Shaping a nanobody against a Xanthomonadales pilin

The nanobody covers a patch of Xanthomonadales pilin made up of a largely hydrophobic helix face, a neighbouring stretch of beta strand and a loop bearing an arginine. All structures and binding effects described here are predicted by computer, not measured in a laboratory.

Target sequence: MALQREIDMNLRNKWLAGFAIWAMFASAGAMAAVNANEMHVALTSLKLALAKIGVANAILSNPTPPSSNAEARLAAPNQLGSQEIDSILVSAGGVINVYLSQAVGVGNGIVQLVPKVVTDKDGKKGVQYTCYSPNIPDIATAAPECTYHPAVK

Starting nanobody: QVQLQESGGGLVQPGGSLRLSCTASESHKGNHIPGWYRQISGKERELVARIQRNGGSPDYSDSVKGRFTITRDNTKNTVYLQMNSLKRGDTAVYYCNAFELTPNLVWEIWGQGTQVTVSS

Predicted complex (target, then binder):
Amino acid sequence: MALQREIDMNLRNKWLAGFAIWAMFASAGAMAAVNANEMHVALTSLKLALAKIGVANAILSNPTPPSSNAEARLAAPNQLGSQEIDSILVSAGGVINVYLSQAVGVGNGIVQLVPKVVTDKDGKKGVQYTCYSPNIPDIATAAPECTYHPAVK
Amino acid sequence: QVQLQESGGGLVQPGGSLRLSCTASESHKGNHIPGWYRQISGKERELVARIQRNGGSPDYSDSVKGRFTITRDNTKNTVYLQMNSLKRGDTAVYYCNAFELTPNLVWEIWGQGTQVTVSS
């Protein structure tokens, strides 16, 4: 009687452990698709608009582009988040790195906005941002203005 | 296109005060950082004051800190620069700026400027 109970408990524990591992992998695979609505909300957010303006102001006011949030006179990266955005980080060259939350439907998704100074025919200055993702291959289906550009090459 | 109009400049004695106004022709969709700059004759344009939209305190140049105050009235699309304890070195053309955001482009917009003269 004691041996049968110990065997029965061992078999039940094996099944539960195997089931938990399998369920965890299946859940990760189901979240691969980009949510176009949440991506649009992220890319049109007020926090990202403030980052674009802050970087543009810094680029047009200084001989070198900003390389941090502080140099762009922005709040710290984790204070620029929203439901769709975990953080916004300014890096070298004034690049705006948007670390997307899981609400967008991809794990650890990144969008990069690369600034370039432009001048119109009347001499008015601006900053144009080109949108890339290093790790969202189907980004253009959710954000047609963005291009998938893996970090190598 | 947004246009900016500065006003409130003029001639003032040392120690006097002026209030500059900058009015936008249309509302920016909450996506600009209002600022004041000045150009002293023979020098490059320099920052005077800037409102921060990240919740931080306004940014002032060291030469005006404690004497100038930037404020905003959203109901009038207007930004003010209160200038107290004016000195002869504050004589300049004062410009406001703003930024007009479109999805992939930020334009820098300048006003035409208003003259402030601190003399005798």

Residues belong to the nanobody unless marked as the target's. Of its three binding loops, CDR3 makes most of the contact. Asn104, Val106 and Glu108 form backbone hydrogen bonds with target Tyr129, Val127 and Lys125, like adjacent strands in a sheet, while Phe99, Leu101 and Val106 rest against the helix. CDR1 also meets the helix, and CDR2 reaches target Arg73. Each variant is made from, and compared with, the template: the best design so far.

1. Would H32Y+N104S+L105I+E108D be worth keeping for binding? Not especially; predicted binding barely changes, and the template stays. Ser104 and Asp108 retain the bonds to target Tyr129 and Lys125, as side-chain changes often can when the backbone does the bonding. Ile105 keeps target Gln128 but loses target Val127, and Tyr32 gives up histidine's faint contact with target Ile53.

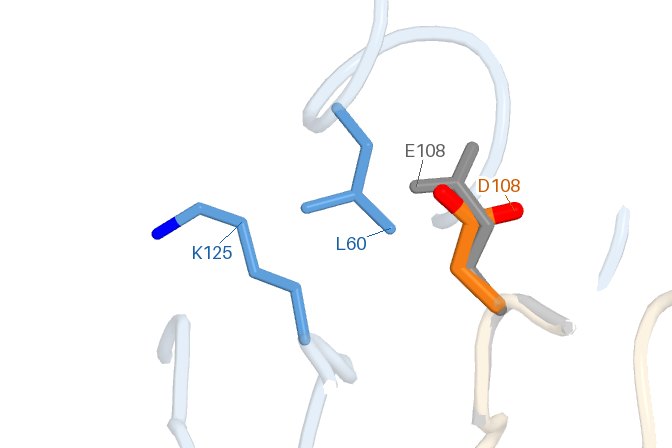
E108D beside target Leu60 and Lys125, with the old side chain gray, the new one orange and target residues blue. These views use one predicted model apiece and draw its polar contacts as dashes; a bond that most other predictions lack is treated as absent in the text.

2. Is G30N+N54D+D59H+N104R predicted to bind more strongly? No, it appears comparable and is not kept. His59 loses the salt bridge from Asp59 to target Arg73, suggesting that this charge pair is dispensable here. Arg104 preserves the backbone bond, and positions 30 and 54 lose only marginal contacts.

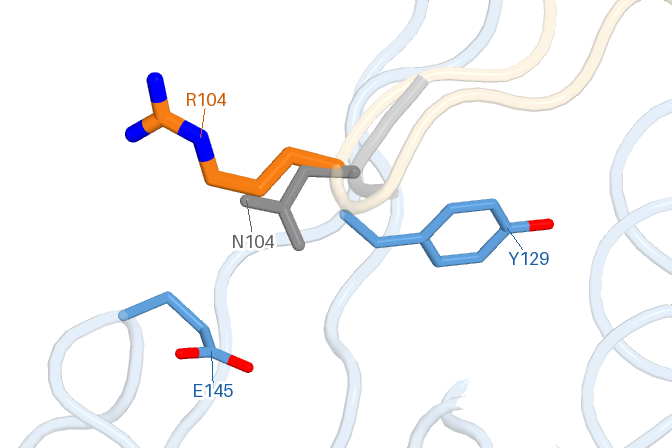
N104R beside target Tyr129 and Glu145.

3. In which direction does N31L+H32M+D59Q+F99H shift affinity? Downward; predicted affinity drops, so the template stands. Met32 settles against target Ile53, but Gln59 loses the salt bridge and His99 lacks phenylalanine's contact with target Asn57. Since variant 2 tolerates losing that bridge, a smaller, more polar ring against the helix may be part of the cost, though it is not tested alone.

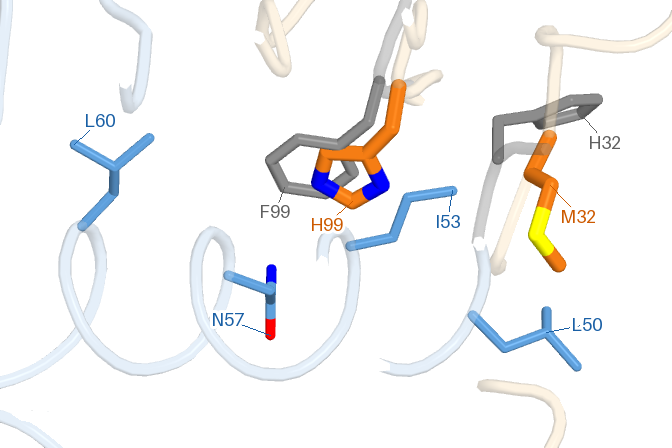
F99H and H32M with target Leu50, Ile53, Asn57 and Leu60.

4. What verdict describes the predicted binding consequence of R50W+L105W+V106Y+E108V? Decline. It is a large one, and the variant is dropped, with no reliable bound structure to inspect. In the template, Val106 fits against target Lys52, Ile53 and Ala56 while bonding to the strand. Tyrosine might crowd that junction, but the other substitutions could also contribute.

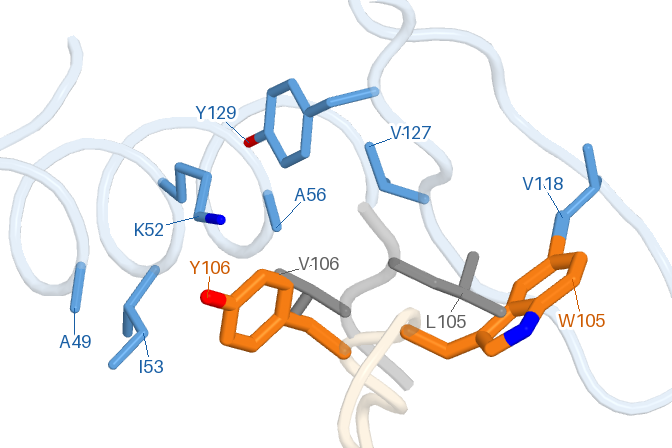
V106Y and L105W with target residues including Lys52, Ile53, Ala56 and Val127.

5. Would adopting R50G+L101A help binding? Not especially; modelled binding barely moves, and neither is kept. Gly50 removes a positive charge close to target Arg73. Ala101 trades leucine's contacts with target Ala49 and Lys52 for target Ile53, which Ile33 releases. Relief of repulsion may offset lost packing, or both may matter little.

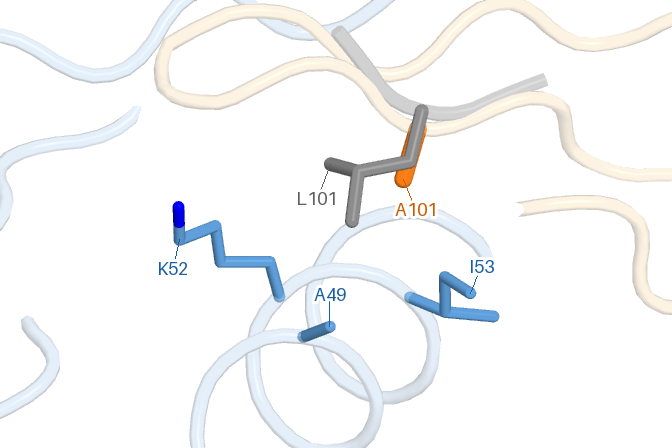
L101A beside target Ala49, Lys52 and Ile53.

6. Is G30H+I109P expected to bind more strongly? No, it is predicted to bind far more weakly and is discarded. Gly30 and Ile109 only graze target Leu46 and Lys124, yet the variant cannot be placed with confidence. A backbone effect is plausible: replacing glycine limits flexibility, and proline constrains the chain right beside the strand-pairing segment.

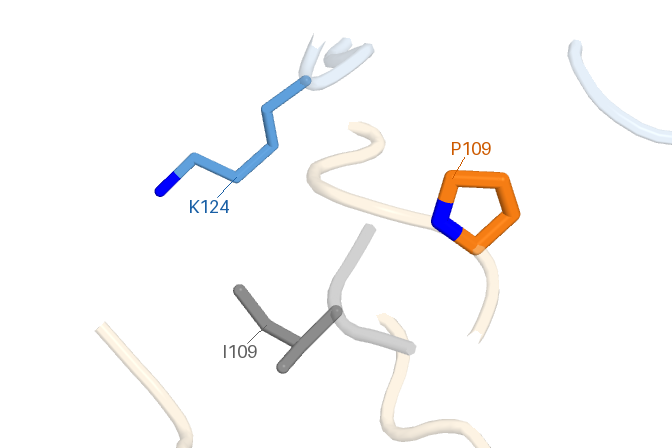
I109P near target Lys124, with the variant laid onto the template's pose.

7. Which way does N54K+E108D move affinity? Sharply downward in the prediction, so the template remains. No dependable binding arrangement emerges. Lys54 might repel nearby target Arg73, and aspartate shortens the side chain that meets target Leu60. However, Asn54 hardly engages the target and variant 1 tolerates Asp108, so the contacts do not explain the loss.

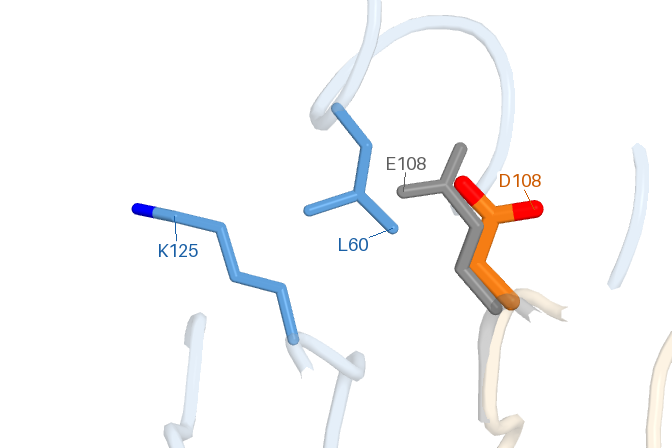
E108D beside target Leu60 and Lys125.

8. What does H32I+R50N+V106M+W107Y mean for predicted binding? Decline. The fall is steep, the bound position is uncertain, and nothing is kept. The template's Trp107 spreads across target Val118, Asp120 and Lys124 through Gly126. Tyrosine offers less surface, and methionine may fit poorly in valine's compact site, though neither effect is isolated.

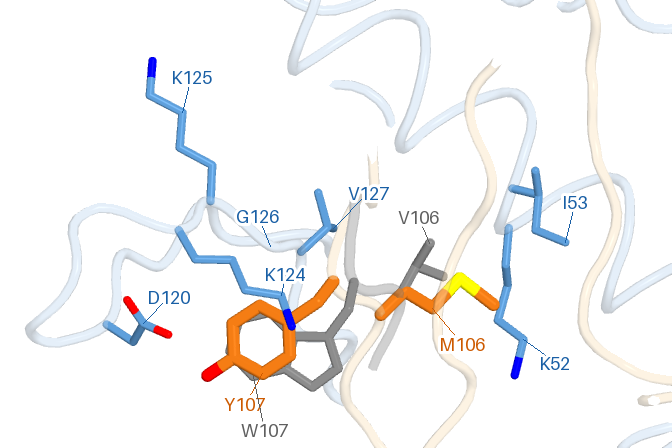
W107Y and V106M with target residues including Lys52, Ile53, Asp120 and Lys124.

9. Would Q52N+R53L+N104S+E108D be worth adopting? No, predicted binding declines. Leu53 keeps arginine's contact with target Leu50 and adds target Leu74, while Asn52, like glutamine, only brushes target Arg73. The backbone bonds survive, Val106 gains target Tyr129 and Leu105 loses target Val127. These changes offer no clear cause for the decline.

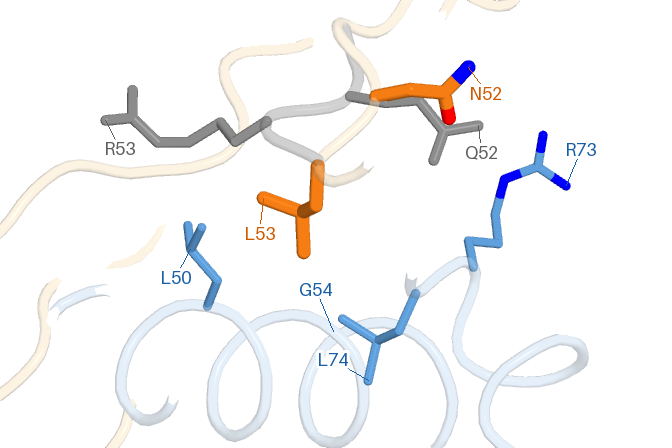
R53L and Q52N with target Leu50, Gly54, Arg73 and Leu74.

10. Is N31L+L101F+L105P+E108I predicted to bind more tightly? No, it appears comparable, and the template stays. Phe101 keeps leucine's helix contacts, Pro105 reaches target Val118, and Ile108 retains both the backbone bond and the contact with target Leu60, so a charge there seems unnecessary. Glu100 gains a salt bridge to target Lys124, perhaps balancing the lost bond from Pro103 to target Lys52 and altered bonding at Asn104.

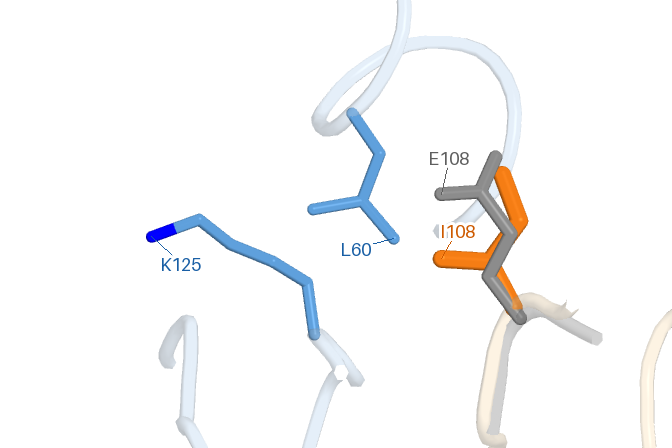
E108I beside target Leu60 and Lys125.

11. In which direction does Q52H+L105I shift affinity? Upward; predicted affinity rises greatly, and this becomes the template. Where Gln52 only skims target Arg73, His52 lies against it and forms a hydrogen bond, as a neutral imidazole ring is well suited to do. Arg50 also no longer holds its like charge close to that arginine. Ile105 keeps target Gln128 but loses target Val127, and Ile33 leaves the helix. Better pairing with the arginine is a plausible explanation, although the two substitutions are not tested singly.

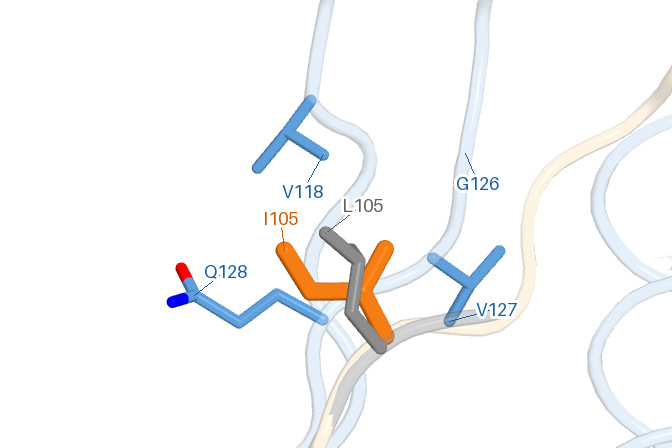
L105I beside target Val118, Gly126, Val127 and Gln128.

12. What verdict sums up the predicted effect of F99M+N104Y+V106T+I109T? Decline. It is large, and the variant is set aside. Met99 adds target Ala56 and Tyr104 adds target Glu145, but Thr106 loses target Lys52 and Thr109 draws back from target Lys124. The His52 hydrogen bond disappears, and Arg50 again approaches target Arg73. Those losses, with a polar hydroxyl against the hydrophobic helix, may outweigh the new contacts.

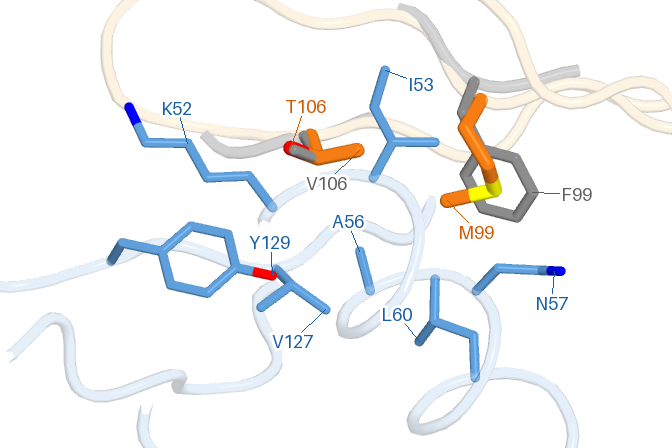
V106T and F99M with target residues including Lys52, Ile53, Ala56 and Asn57.

13. Would N31V+H32Y+I33L+N54K be worth keeping? Yes, predicted binding improves, and all four enter the template. None of these positions has a stable contact beforehand. Now Tyr32 lies against target Leu50 and Ile53, and Leu33 against target Ile53 and Asn57, while Val31 and Lys54 remain unengaged. Covering more of the hydrophobic helix probably helps. Context seems to matter, since Tyr32 makes no lasting contact in variant 1 and Lys54 accompanies a loss in variant 7.

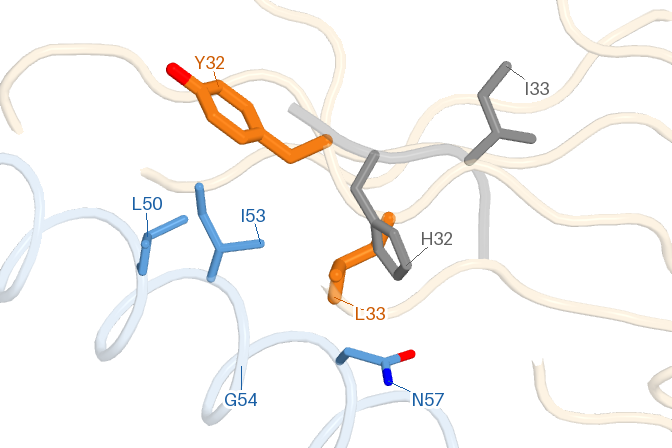
H32Y and I33L with target Leu50, Ile53, Gly54 and Asn57.

14. Is Y32F+L33V+F99Q+E108D predicted to bind more strongly? No, it is modelled as far weaker and is not kept. Phe32 scarcely reaches target Ile53, Val33 disengages, and Gln99 loses target Asn57. Asp108 retains glutamate's contacts, but His52 no longer rests against target Arg73. Thinner coverage of the helix is a likely contributor.

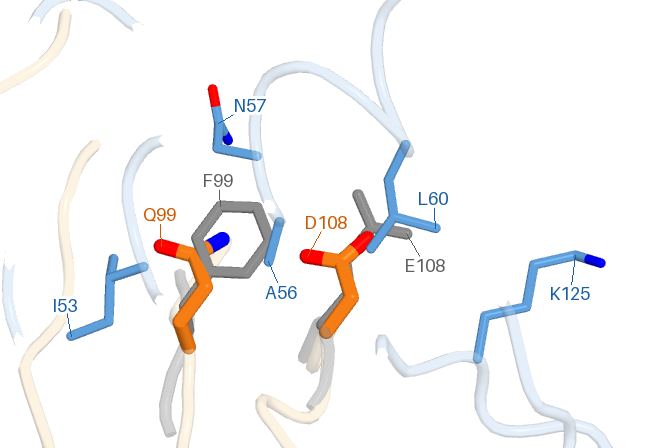
E108D and F99Q with target Ile53, Ala56, Asn57, Leu60 and Lys125.

15. Which way does Y32M+F99H+L101E+W107D move affinity? Downward; predicted affinity falls steeply, and the template holds. No trustworthy complex is obtained, so only the old contacts offer clues. All four original side chains lie against the target. Glu101 and Asp107 would bring charges, which are costly to bury, to sites beside target Ala49 and Val118, and Asp107 might also repel target Asp120.

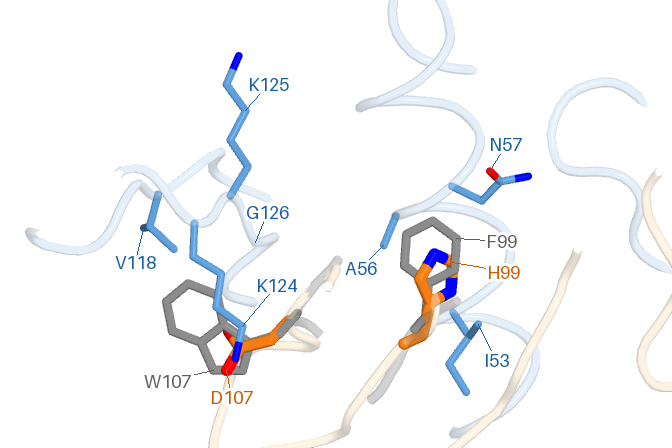
W107D and F99H laid onto the template's pose, with target residues including Ile53, Asn57, Val118 and Lys124.

16. What is the predicted binding consequence of G55L+N104S? None. The template is retained. Leu55, like glycine, finds no lasting contact, and Ser104 keeps the backbone bond to target Tyr129, which apparently does not need asparagine's side chain.

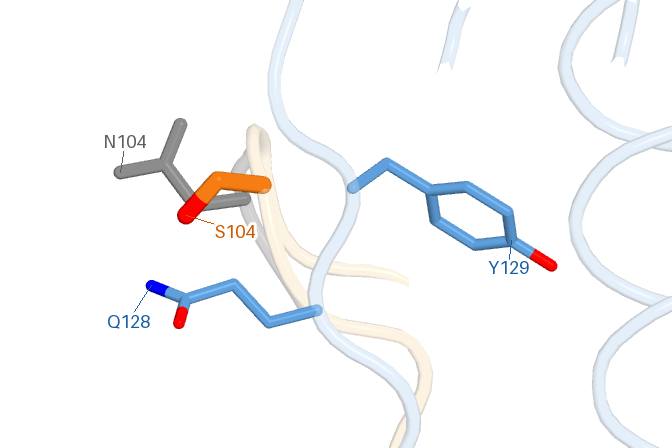
N104S beside target Gln128 and Tyr129.

17. Would R53L+N104S be worth adopting? Not especially; predicted binding barely changes, and the template stays. Arg53 only brushes target Ala75, whereas Leu53 meets target Leu50, and Ser104 again keeps its backbone bond. As in variant 9, an added hydrophobic contact here comes with no predicted gain.

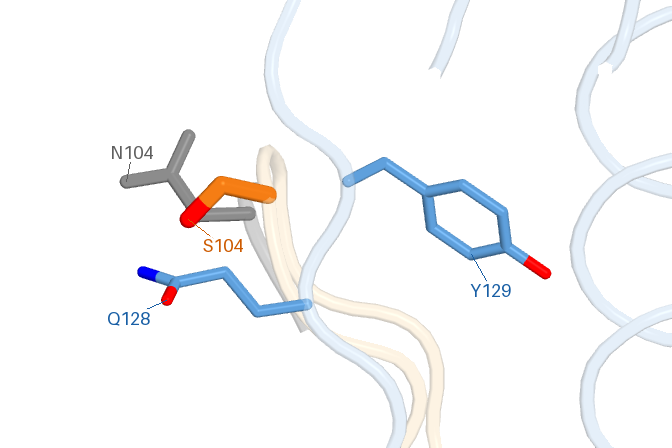
N104S with target Gln128 and Tyr129.

The best design overall is variant 13, which carries N31V+H32Y+I33L+Q52H+N54K+L105I. It is predicted to bind far better than the starting nanobody, and its interface is modelled with confidence.

Final nanobody: QVQLQESGGGLVQPGGSLRLSCTASESHKGVYLPGWYRQISGKERELVARIHRKGGSPDYSDSVKGRFTITRDNTKNTVYLQMNSLKRGDTAVYYCNAFELTPNIVWEIWGQGTQVTVSS

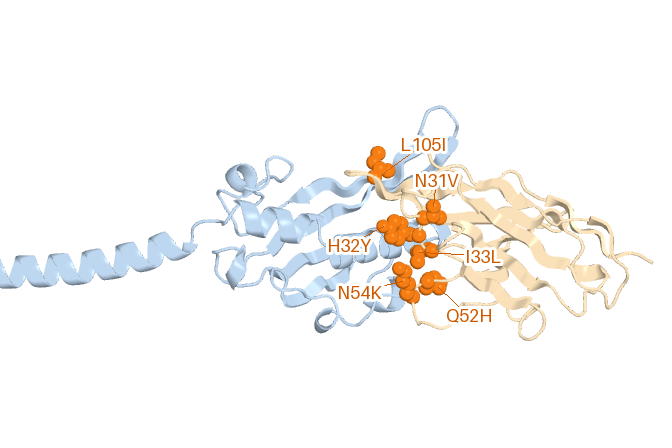
The whole final complex, with the target pale blue, the nanobody pale orange and side chains that differ from the start as orange spheres.

The predictions favor a CDR3 that pairs with the target strand through the backbones of positions 104, 106 and 108. Side chains can vary at 104, 105 and, less dependably, 108, whereas the favored designs keep compact, nonpolar Val106 and broad, aromatic Trp107. On the target helix, they favor aromatic and aliphatic cover around target Ile53, supplied by Tyr32, Leu33 and Phe99, with Leu101 nearby. At target Arg73, they favor a partner that can both pack and hydrogen-bond, as His52 does, with the Asp59 salt bridge apparently secondary.

The predictions argue against larger or polar residues at 106, smaller or charged ones at 107, polar replacements for Phe99, and proline at 109. Each of these warnings comes from substitutions made in groups, so it marks a likely risk rather than an isolated cause.